Questions and answers on a minibinder for an azoreductase

The target is FMN-dependent NADPH-azoreductase, and the binder is a 65-residue minibinder. Every structure here is a computed model, and every effect on binding is a prediction drawn from such models, not a measurement.

Target sequence: MTTPKILAFSGSTRVGSVNSLLVMIAAAGARQAGAEVTYLNLDEYPLPLFNQDLEQRGTPENLRKLQQLFVDHEGFLISSPEYNSSITPLLKNTIDWVSRPTEDLPGLAGFQGKYATLMAASPGALGGLRGLNHVRDILGNIGVTVLPQQVAVGQAFDAFTDTGDLKNESQQQRILDLGANLAILLAKLKA
Starting binder sequence: NKKSKKREQLRKFILKLMKENREYFEEMKEEFEENGGNEEDLEEFEAEFEEIEAEFERMLEALDQ

Co-folded model of the target and the binder:
Amino acid sequence: MTTPKILAFSGSTRVGSVNSLLVMIAAAGARQAGAEVTYLNLDEYPLPLFNQDLEQRGTPENLRKLQQLFVDHEGFLISSPEYNSSITPLLKNTIDWVSRPTEDLPGLAGFQGKYATLMAASPGALGGLRGLNHVRDILGNIGVTVLPQQVAVGQAFDAFTDTGDLKNESQQQRILDLGANLAILLAKLKA
Amino acid sequence: NKKSKKREQLRKFILKLMKENREYFEEMKEEFEENGGNEEDLEEFEAEFEEIEAEFERMLEALDQ
Repeated sequence: MTTPKILAFSGSTRVGSVNSLLVMIAAAGARQAGAEVTYLNLDEYPLPLFNQDLEQRGTPENLRKLQQLFVDHEGFLISSPEYNSSITPLLKNTIDWVSRPTEDLPGLAGFQGKYATLMAASPGALGGLRGLNHVRDILGNIGVTVLPQQVAVGQAFDAFTDTGDLKNESQQQRILDLGANLAILLAKLKA
Repeated sequence: NKKSKKREQLRKFILKLMKENREYFEEMKEEFEENGGNEEDLEEFEAEFEEIEAEFERMLEALDQ
């Protein structure tokens, strides 16, 4: 009955980020499959590097906003670029802050019982595959069910058209399907 | 009953995703080899496929609980 709600974001928000383009394709696939998809630009919610001293001084307003976004969505579409074979500092810091308990929410409220689908684009041949393993482990340990289906797009500087689609039609369809399949799974879980 | 039908539908869906992942792996392996990828990178890609297959199996097992 209720429409699946999906939060879609990139672990890199720099101008021209191919991972932002990638996750927008997946978001379109999820919408075509009937989900309500909110695109989250992490630059709109800056947080300092996590530090328990800062936490003790009070809950940052941007943390309250981010936690509510995570709580309000049943699934996540995440395009995670690989920095030094691992998760980006932006994405890790976001996860570290959002996972904290606050006066309003218990710890892991934005993650426990949620579903996620991962993807990556990278200039290297493996397309960010190594970093995806780290992200999968991080999210799994805090209560997210990460779907095993994932796509890593290599040679990413040349992979996209001027309109933000992938040049390789098979890859384009696979990214659309990542989004659609998350939406379909969430709908089936609610049925 | 309704729970059994839901479990069966989820199982079929997960099996469909496993099939799609096998097709993806074969496509990427072919592209990788055609583009001159080295053996070490291919081994890493194959190891990832094995881990992902294991994750699918765990999802299927969880449905049977």

How does the starting design sit? It lays two helices against the target. On helix 1, binder residues K6, L10, F13 and L17 follow a target helix through N181, I184, L185, K188 and L189, while E20, Y24, E27 and E31 face a more polar stretch that includes Q149, S170 and R174. On helix 2, binder D41, E44 and E48 meet target L126, L129, R130 and N133, and I52, E55, F56 and M59 gather around target P148. This design is the first baseline.

1. Does the triple mutation K to L at position 6, L to R at position 10 and L to F at position 17 leave the binding affinity of the binder intact?
Result: No, predicted affinity drops by a large margin, and the baseline stays. In the baseline, the K6 side chain hydrogen-bonds to the backbone of target L189 and A191, L10 covers target K188 and L189, and L17 rests on target N181. The variant gives no reliable modelled pose, so its new contacts can't be read. One likely problem is R10, since a charged side chain suits the nonpolar contact with target L189 poorly. The three mutations are not separated.

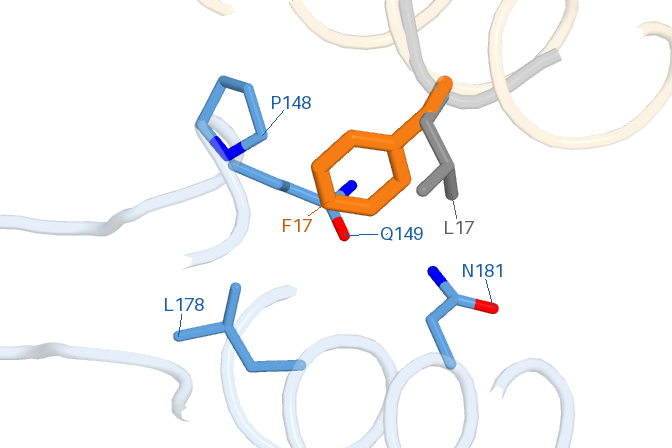
L to F at position 17, with the variant laid onto the earlier design's pose, near target P148, Q149, L178 and N181; the old side chain is gray, the new one orange and the target's residues blue. These views use one predicted model apiece and draw its polar contacts as dashes; the text counts only contacts that most of the models share.

2. Tell me if Y to L at position 24 together with I to W at position 52 compromises binding.
Result: Yes, predicted binding is badly compromised, and the baseline stays. Binder Y24 lies against target V151 and R174, and its side chain hydrogen-bonds to the backbone of A152; binder I52 touches target P148. Again the model settles on no trustworthy pose. Leucine can't replace tyrosine's hydrogen bond, and tryptophan is much bulkier than isoleucine, so either mutation may contribute.

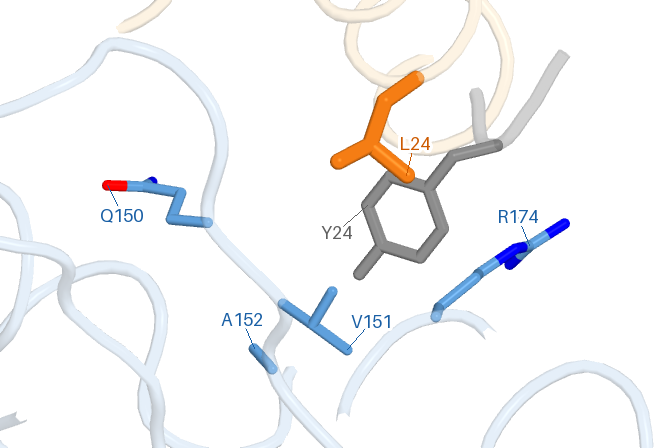
Y to L at position 24, with target Q150, V151, A152 and R174.

3. Is the pair E to M at position 20 and F to Y at position 56 a neutral change as far as binding goes?
Result: No, it's predicted to be strongly detrimental, and the baseline stays. Binder E20 hydrogen-bonds to target Q149 and N181, though its negative charge lies close to that of target D177. M20 touches only D177. On helix 2, Y56 gains hydrogen bonds to the backbone of target V146 and L147 but gives up Q149. The likeliest reason is that methionine's side chain can't restore the hydrogen bonds lost at position 20, though the tyrosine may also share the blame.

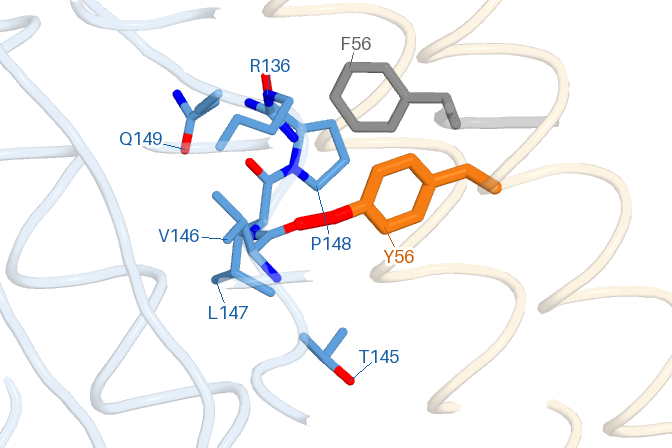
F to Y at position 56, with target R136, T145, V146, L147, P148 and Q149.

4. I would like to ask, if you don't mind, whether E to Y at position 20, E to Q at position 23 and Y to Q at position 24 are bad news for the binding of the binder.
Result: Neither good nor bad; predicted affinity is about the same, and the baseline is kept. Y20 swaps the old hydrogen bonds for one to target D177 and also lies against Q149. Q24 loses the contact with V151 and the bond to A152, but hydrogen-bonds to R174. Position 23 has little to do with the target before or after. A plausible reading is that new polar contacts make up for the lost ones.

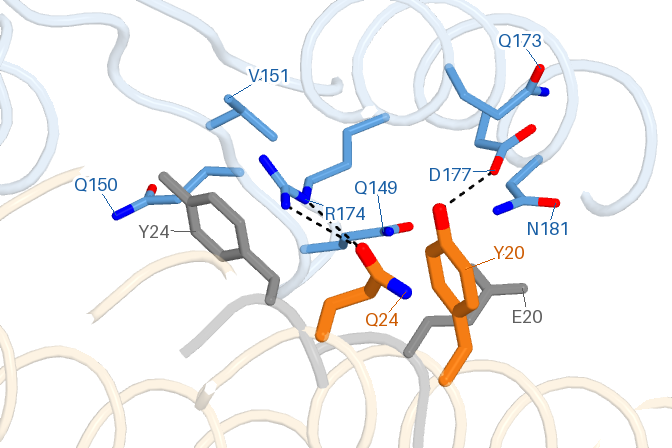
E to Y at position 20 and Y to Q at position 24, with target Q149, Q150, V151, Q173, R174, D177 and N181.

5. Does the combination of E to F at position 44, E to L at position 48 and F to M at position 56 leave affinity intact?
Result: No, predicted affinity drops sharply, and the baseline stays. Binder E44 forms a salt bridge with target R130, and E48 hydrogen-bonds to target N133 and Q150. F44 and L48 still touch this surface, but only through packing, and M56 keeps P148 while losing Q149. Losing the negative charge opposite R130 probably hurts, though the variant does not isolate it.

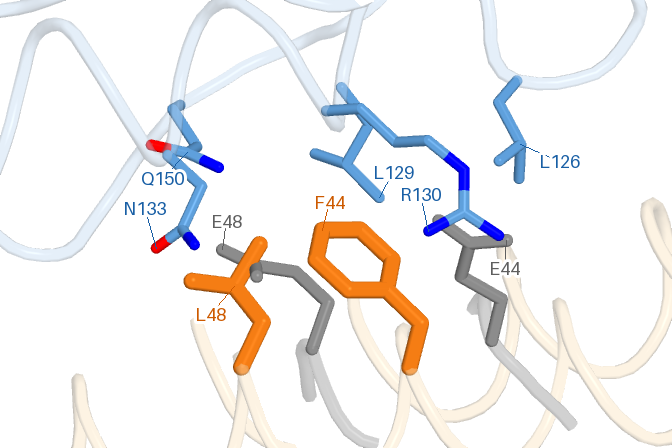
E to F at position 44 and E to L at position 48, with target L126, L129, R130, N133 and Q150.

6. Tell me if L to M at position 10, E to S at position 27 and E to Y at position 55 compromise binding.
Result: Yes, predicted binding is severely compromised, and the baseline stays. M10 keeps target K188 and L189 and adds L185, and Y55 adds R136 to P148, so those two sites look no poorer. S27, however, keeps only a hydrogen bond to target R174 where E27 has a salt bridge, and binder K6 loses its contacts with L189. The missing charge pair at position 27 is a reasonable suspect, not a proven one.

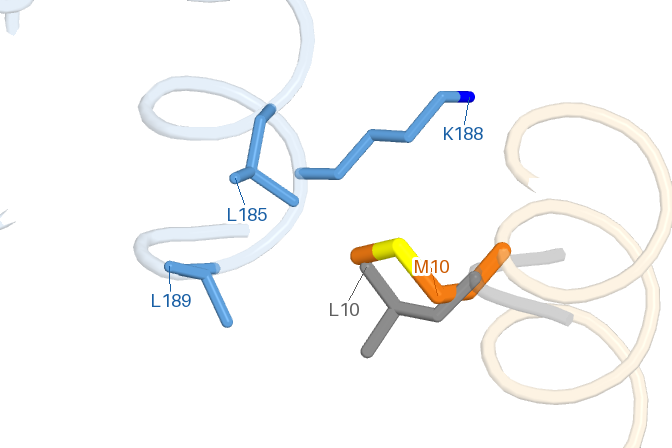
L to M at position 10, with target L185, K188 and L189.

7. Is L to I at position 10 with E to K at position 27 a neutral change?
Result: No, it's predicted to be highly detrimental, and the baseline stays. I10 holds the same target residues as L10, K188 and L189. K27 has no lasting contact with the target, and binder E20 loses its bonds to N181 and R174. Lysine brings a positive charge towards positively charged R174, so repulsion is the likely reason.

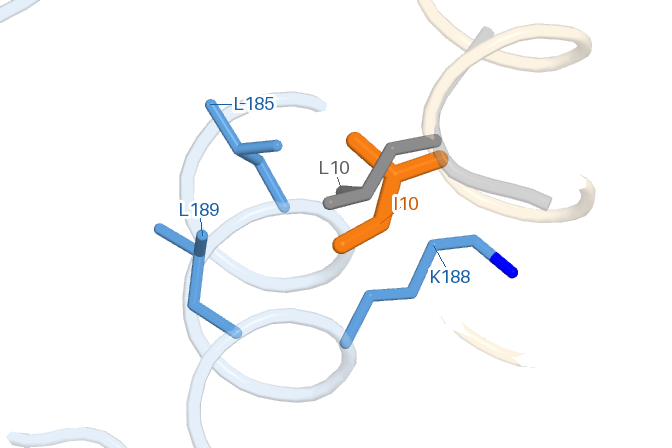
L to I at position 10, with target L185, K188 and L189.

8. May I ask whether L to I at position 10 with F to W at position 13 is bad news for the binder?
Result: Yes, it's very bad news by prediction, and the baseline stays. W13 touches the same target residues as F13: N181, I184, L185 and K188. I10 keeps K188 but loses L189, and binder E20 loses its hydrogen bonds to Q149 and N181. Tryptophan's larger ring system may crowd a site that phenylalanine fills well, but the contacts do not prove it.

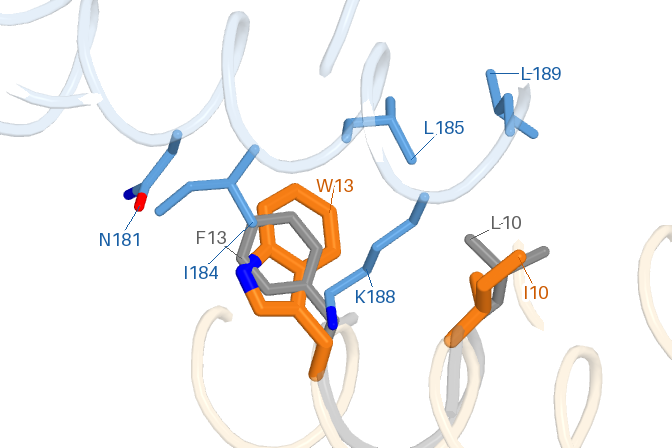
F to W at position 13 and L to I at position 10, with target N181, I184, L185, K188 and L189.

9. Does E to Y at position 23 with F to L at position 32 leave affinity intact?
Result: It does more than that: predicted affinity actually increases, and both mutations carry forward into the new baseline. F32 has only a marginal contact with target A125 and L126, whereas L32 rests firmly on both. Y23 makes no lasting contact. Nearby, binder Y24 trades V151 and A152 for a hydrogen bond to target D177, and E31 gains one to Q171. The smaller, flexible leucine may fit the nonpolar patch better, though the gain belongs to the pair.

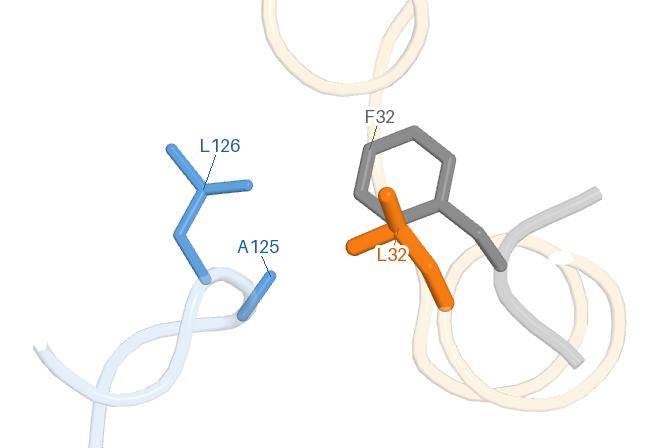
F to L at position 32, with target A125 and L126.

10. Tell me if D to E at position 41 with M to I at position 59 compromises binding.
Result: Yes, predicted binding is plainly weaker, and the baseline stays. E41 still touches target L126 and I59 still touches P148, just as D41 and M59 do, while binder Y24 even gains contact with D177. The listed contacts do not explain the loss.

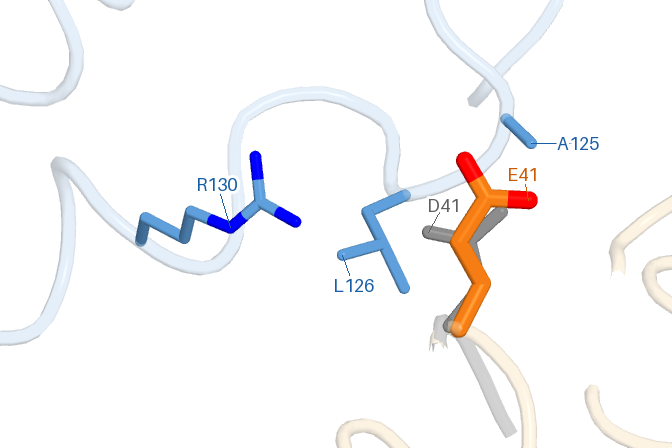
D to E at position 41, with target A125, L126 and R130.

11. Is the set L to M at position 17, E to Q at position 20 and E to T at position 48 a neutral change?
Result: No, it's predicted to be beneficial, and all three mutations join the baseline. M17 keeps target N181. Q20 keeps the hydrogen bonds to Q149 and N181 and adds one to D177. T48 keeps L129 but gives up its bonds to N133 and Q150. Glutamine has no charge to clash with negative D177, which probably helps, but the three mutations are not tested apart.

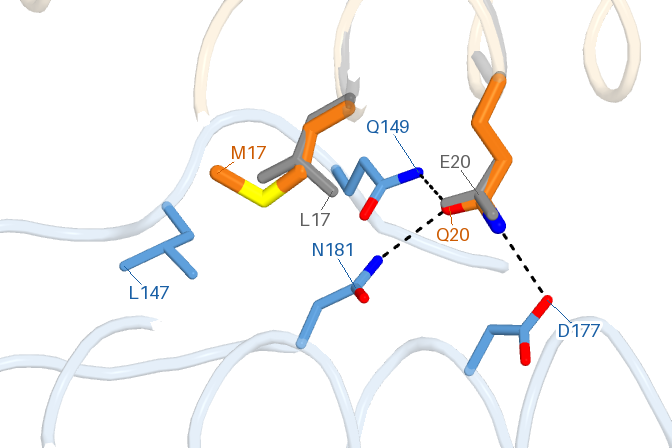
E to Q at position 20 and L to M at position 17, with target L147, Q149, D177 and N181.

12. Would I to F at position 14, Y to T at position 24 and E to D at position 39 be bad news for binding?
Result: Yes, very bad news by prediction, and the baseline stays. F14 newly reaches target L185, but T24 loses D177, and binder M17 moves off N181 towards L147, P148 and Q149. Position 39 touches nothing on the target before or after. The added bulk at position 14 may disturb its neighbours, though T24 is not cleared here.

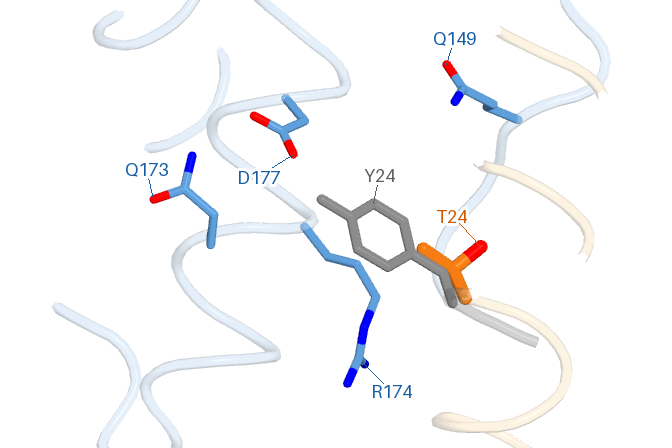
Y to T at position 24, with target Q149, Q173, R174 and D177.

13. Does Q to S at position 9, Y to G at position 23 and Y to T at position 24 leave affinity intact?
Result: Yes, predicted affinity is about the same, and the baseline is kept. S9 gains a hydrogen bond to target K188, G23 is as idle as Y23, and T24 again keeps R174 but loses D177. Since T24 is tolerated in this company, it is less likely to be the main fault in the previous variant. The new bond at position 9 may offset the loss.

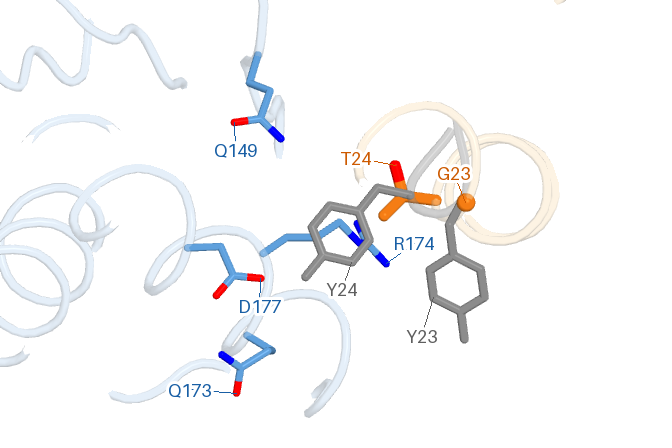
Y to T at position 24 and Y to G at position 23, with target Q149, Q173, R174 and D177.

14. Tell me if L to E at position 10, L to I at position 32 and T to N at position 48 compromise binding.
Result: Yes, predicted binding is heavily compromised, and the baseline stays. E10 loses target K188 and keeps L189, I32 loses A125 and keeps L126, and N48 adds a hydrogen bond to N133 while holding L129. That extra bond does not rescue the variant. A charged side chain against nonpolar L189 is a likely weakness, but blame can't be assigned to one mutation.

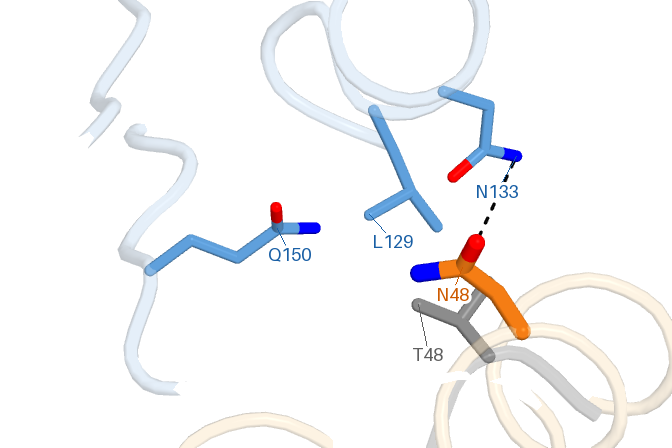
T to N at position 48, with target L129, N133 and Q150.

15. Is L to I at position 10 with I to L at position 52 a neutral change?
Result: Yes, neutral by prediction, and the baseline is kept. I10 holds target K188 and L189 as L10 does, and L52 keeps P148 and Q150 while adding R136. Leucine and isoleucine are similar in size and both nonpolar, which fits the result.

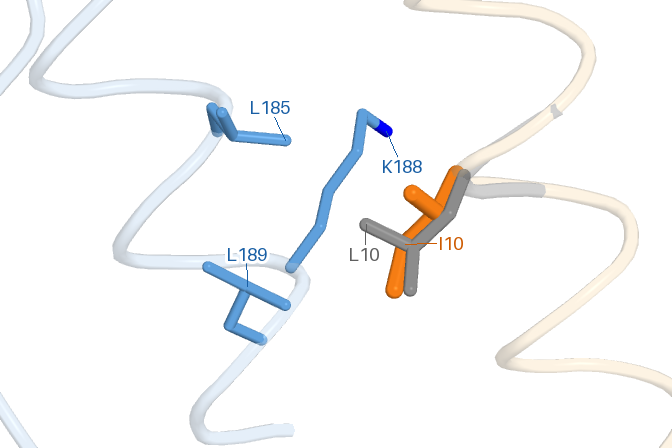
L to I at position 10, with target L185, K188 and L189.

The overall best is therefore the baseline set by the variant with M17, Q20 and T48, which also carries Y23 and L32. Its predicted affinity is far better than the starting design's.

Final binder sequence: NKKSKKREQLRKFILKMMKQNRYYFEEMKEELEENGGNEEDLEEFEATFEEIEAEFERMLEALDQ

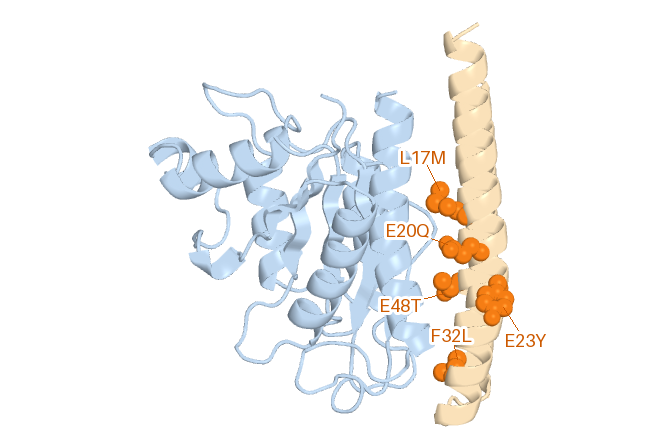
The whole final complex, with the target pale blue, the binder pale orange and the side chains that differ from the start shown as orange spheres.

What does this target want from a binder? Along its N181 to L189 helix, the predictions favor nonpolar side chains at binder positions 10, 13 and 17. Leucine or isoleucine serves at 10, where both charged replacements appear in failed variants; phenylalanine is the safer choice at 13, and methionine is part of a gain at 17. K6 is worth keeping for its bonds to the target backbone.

Near D177, an uncharged side chain that can hydrogen-bond looks best at position 20: glutamine is in the best design and tyrosine is tolerated, while methionine appears in a failure. Position 24 is more forgiving, accepting glutamine or threonine in some combinations. Glutamate at 27 suits positive R174, and both replacements tried there belong to failed variants.

On the other helix, the predictions favor glutamate at 44 facing R130, threonine at 48, a medium-sized nonpolar residue at 52 and phenylalanine at 56 against P148. Leucine at 32 suits A125 and L126. What to avoid is positive charge facing R174, charged side chains on the nonpolar patch at L189 and, more tentatively, extra bulk at 13, 14 or 52. Most of these mutations were tested in company, so each lesson is a lead rather than a proof.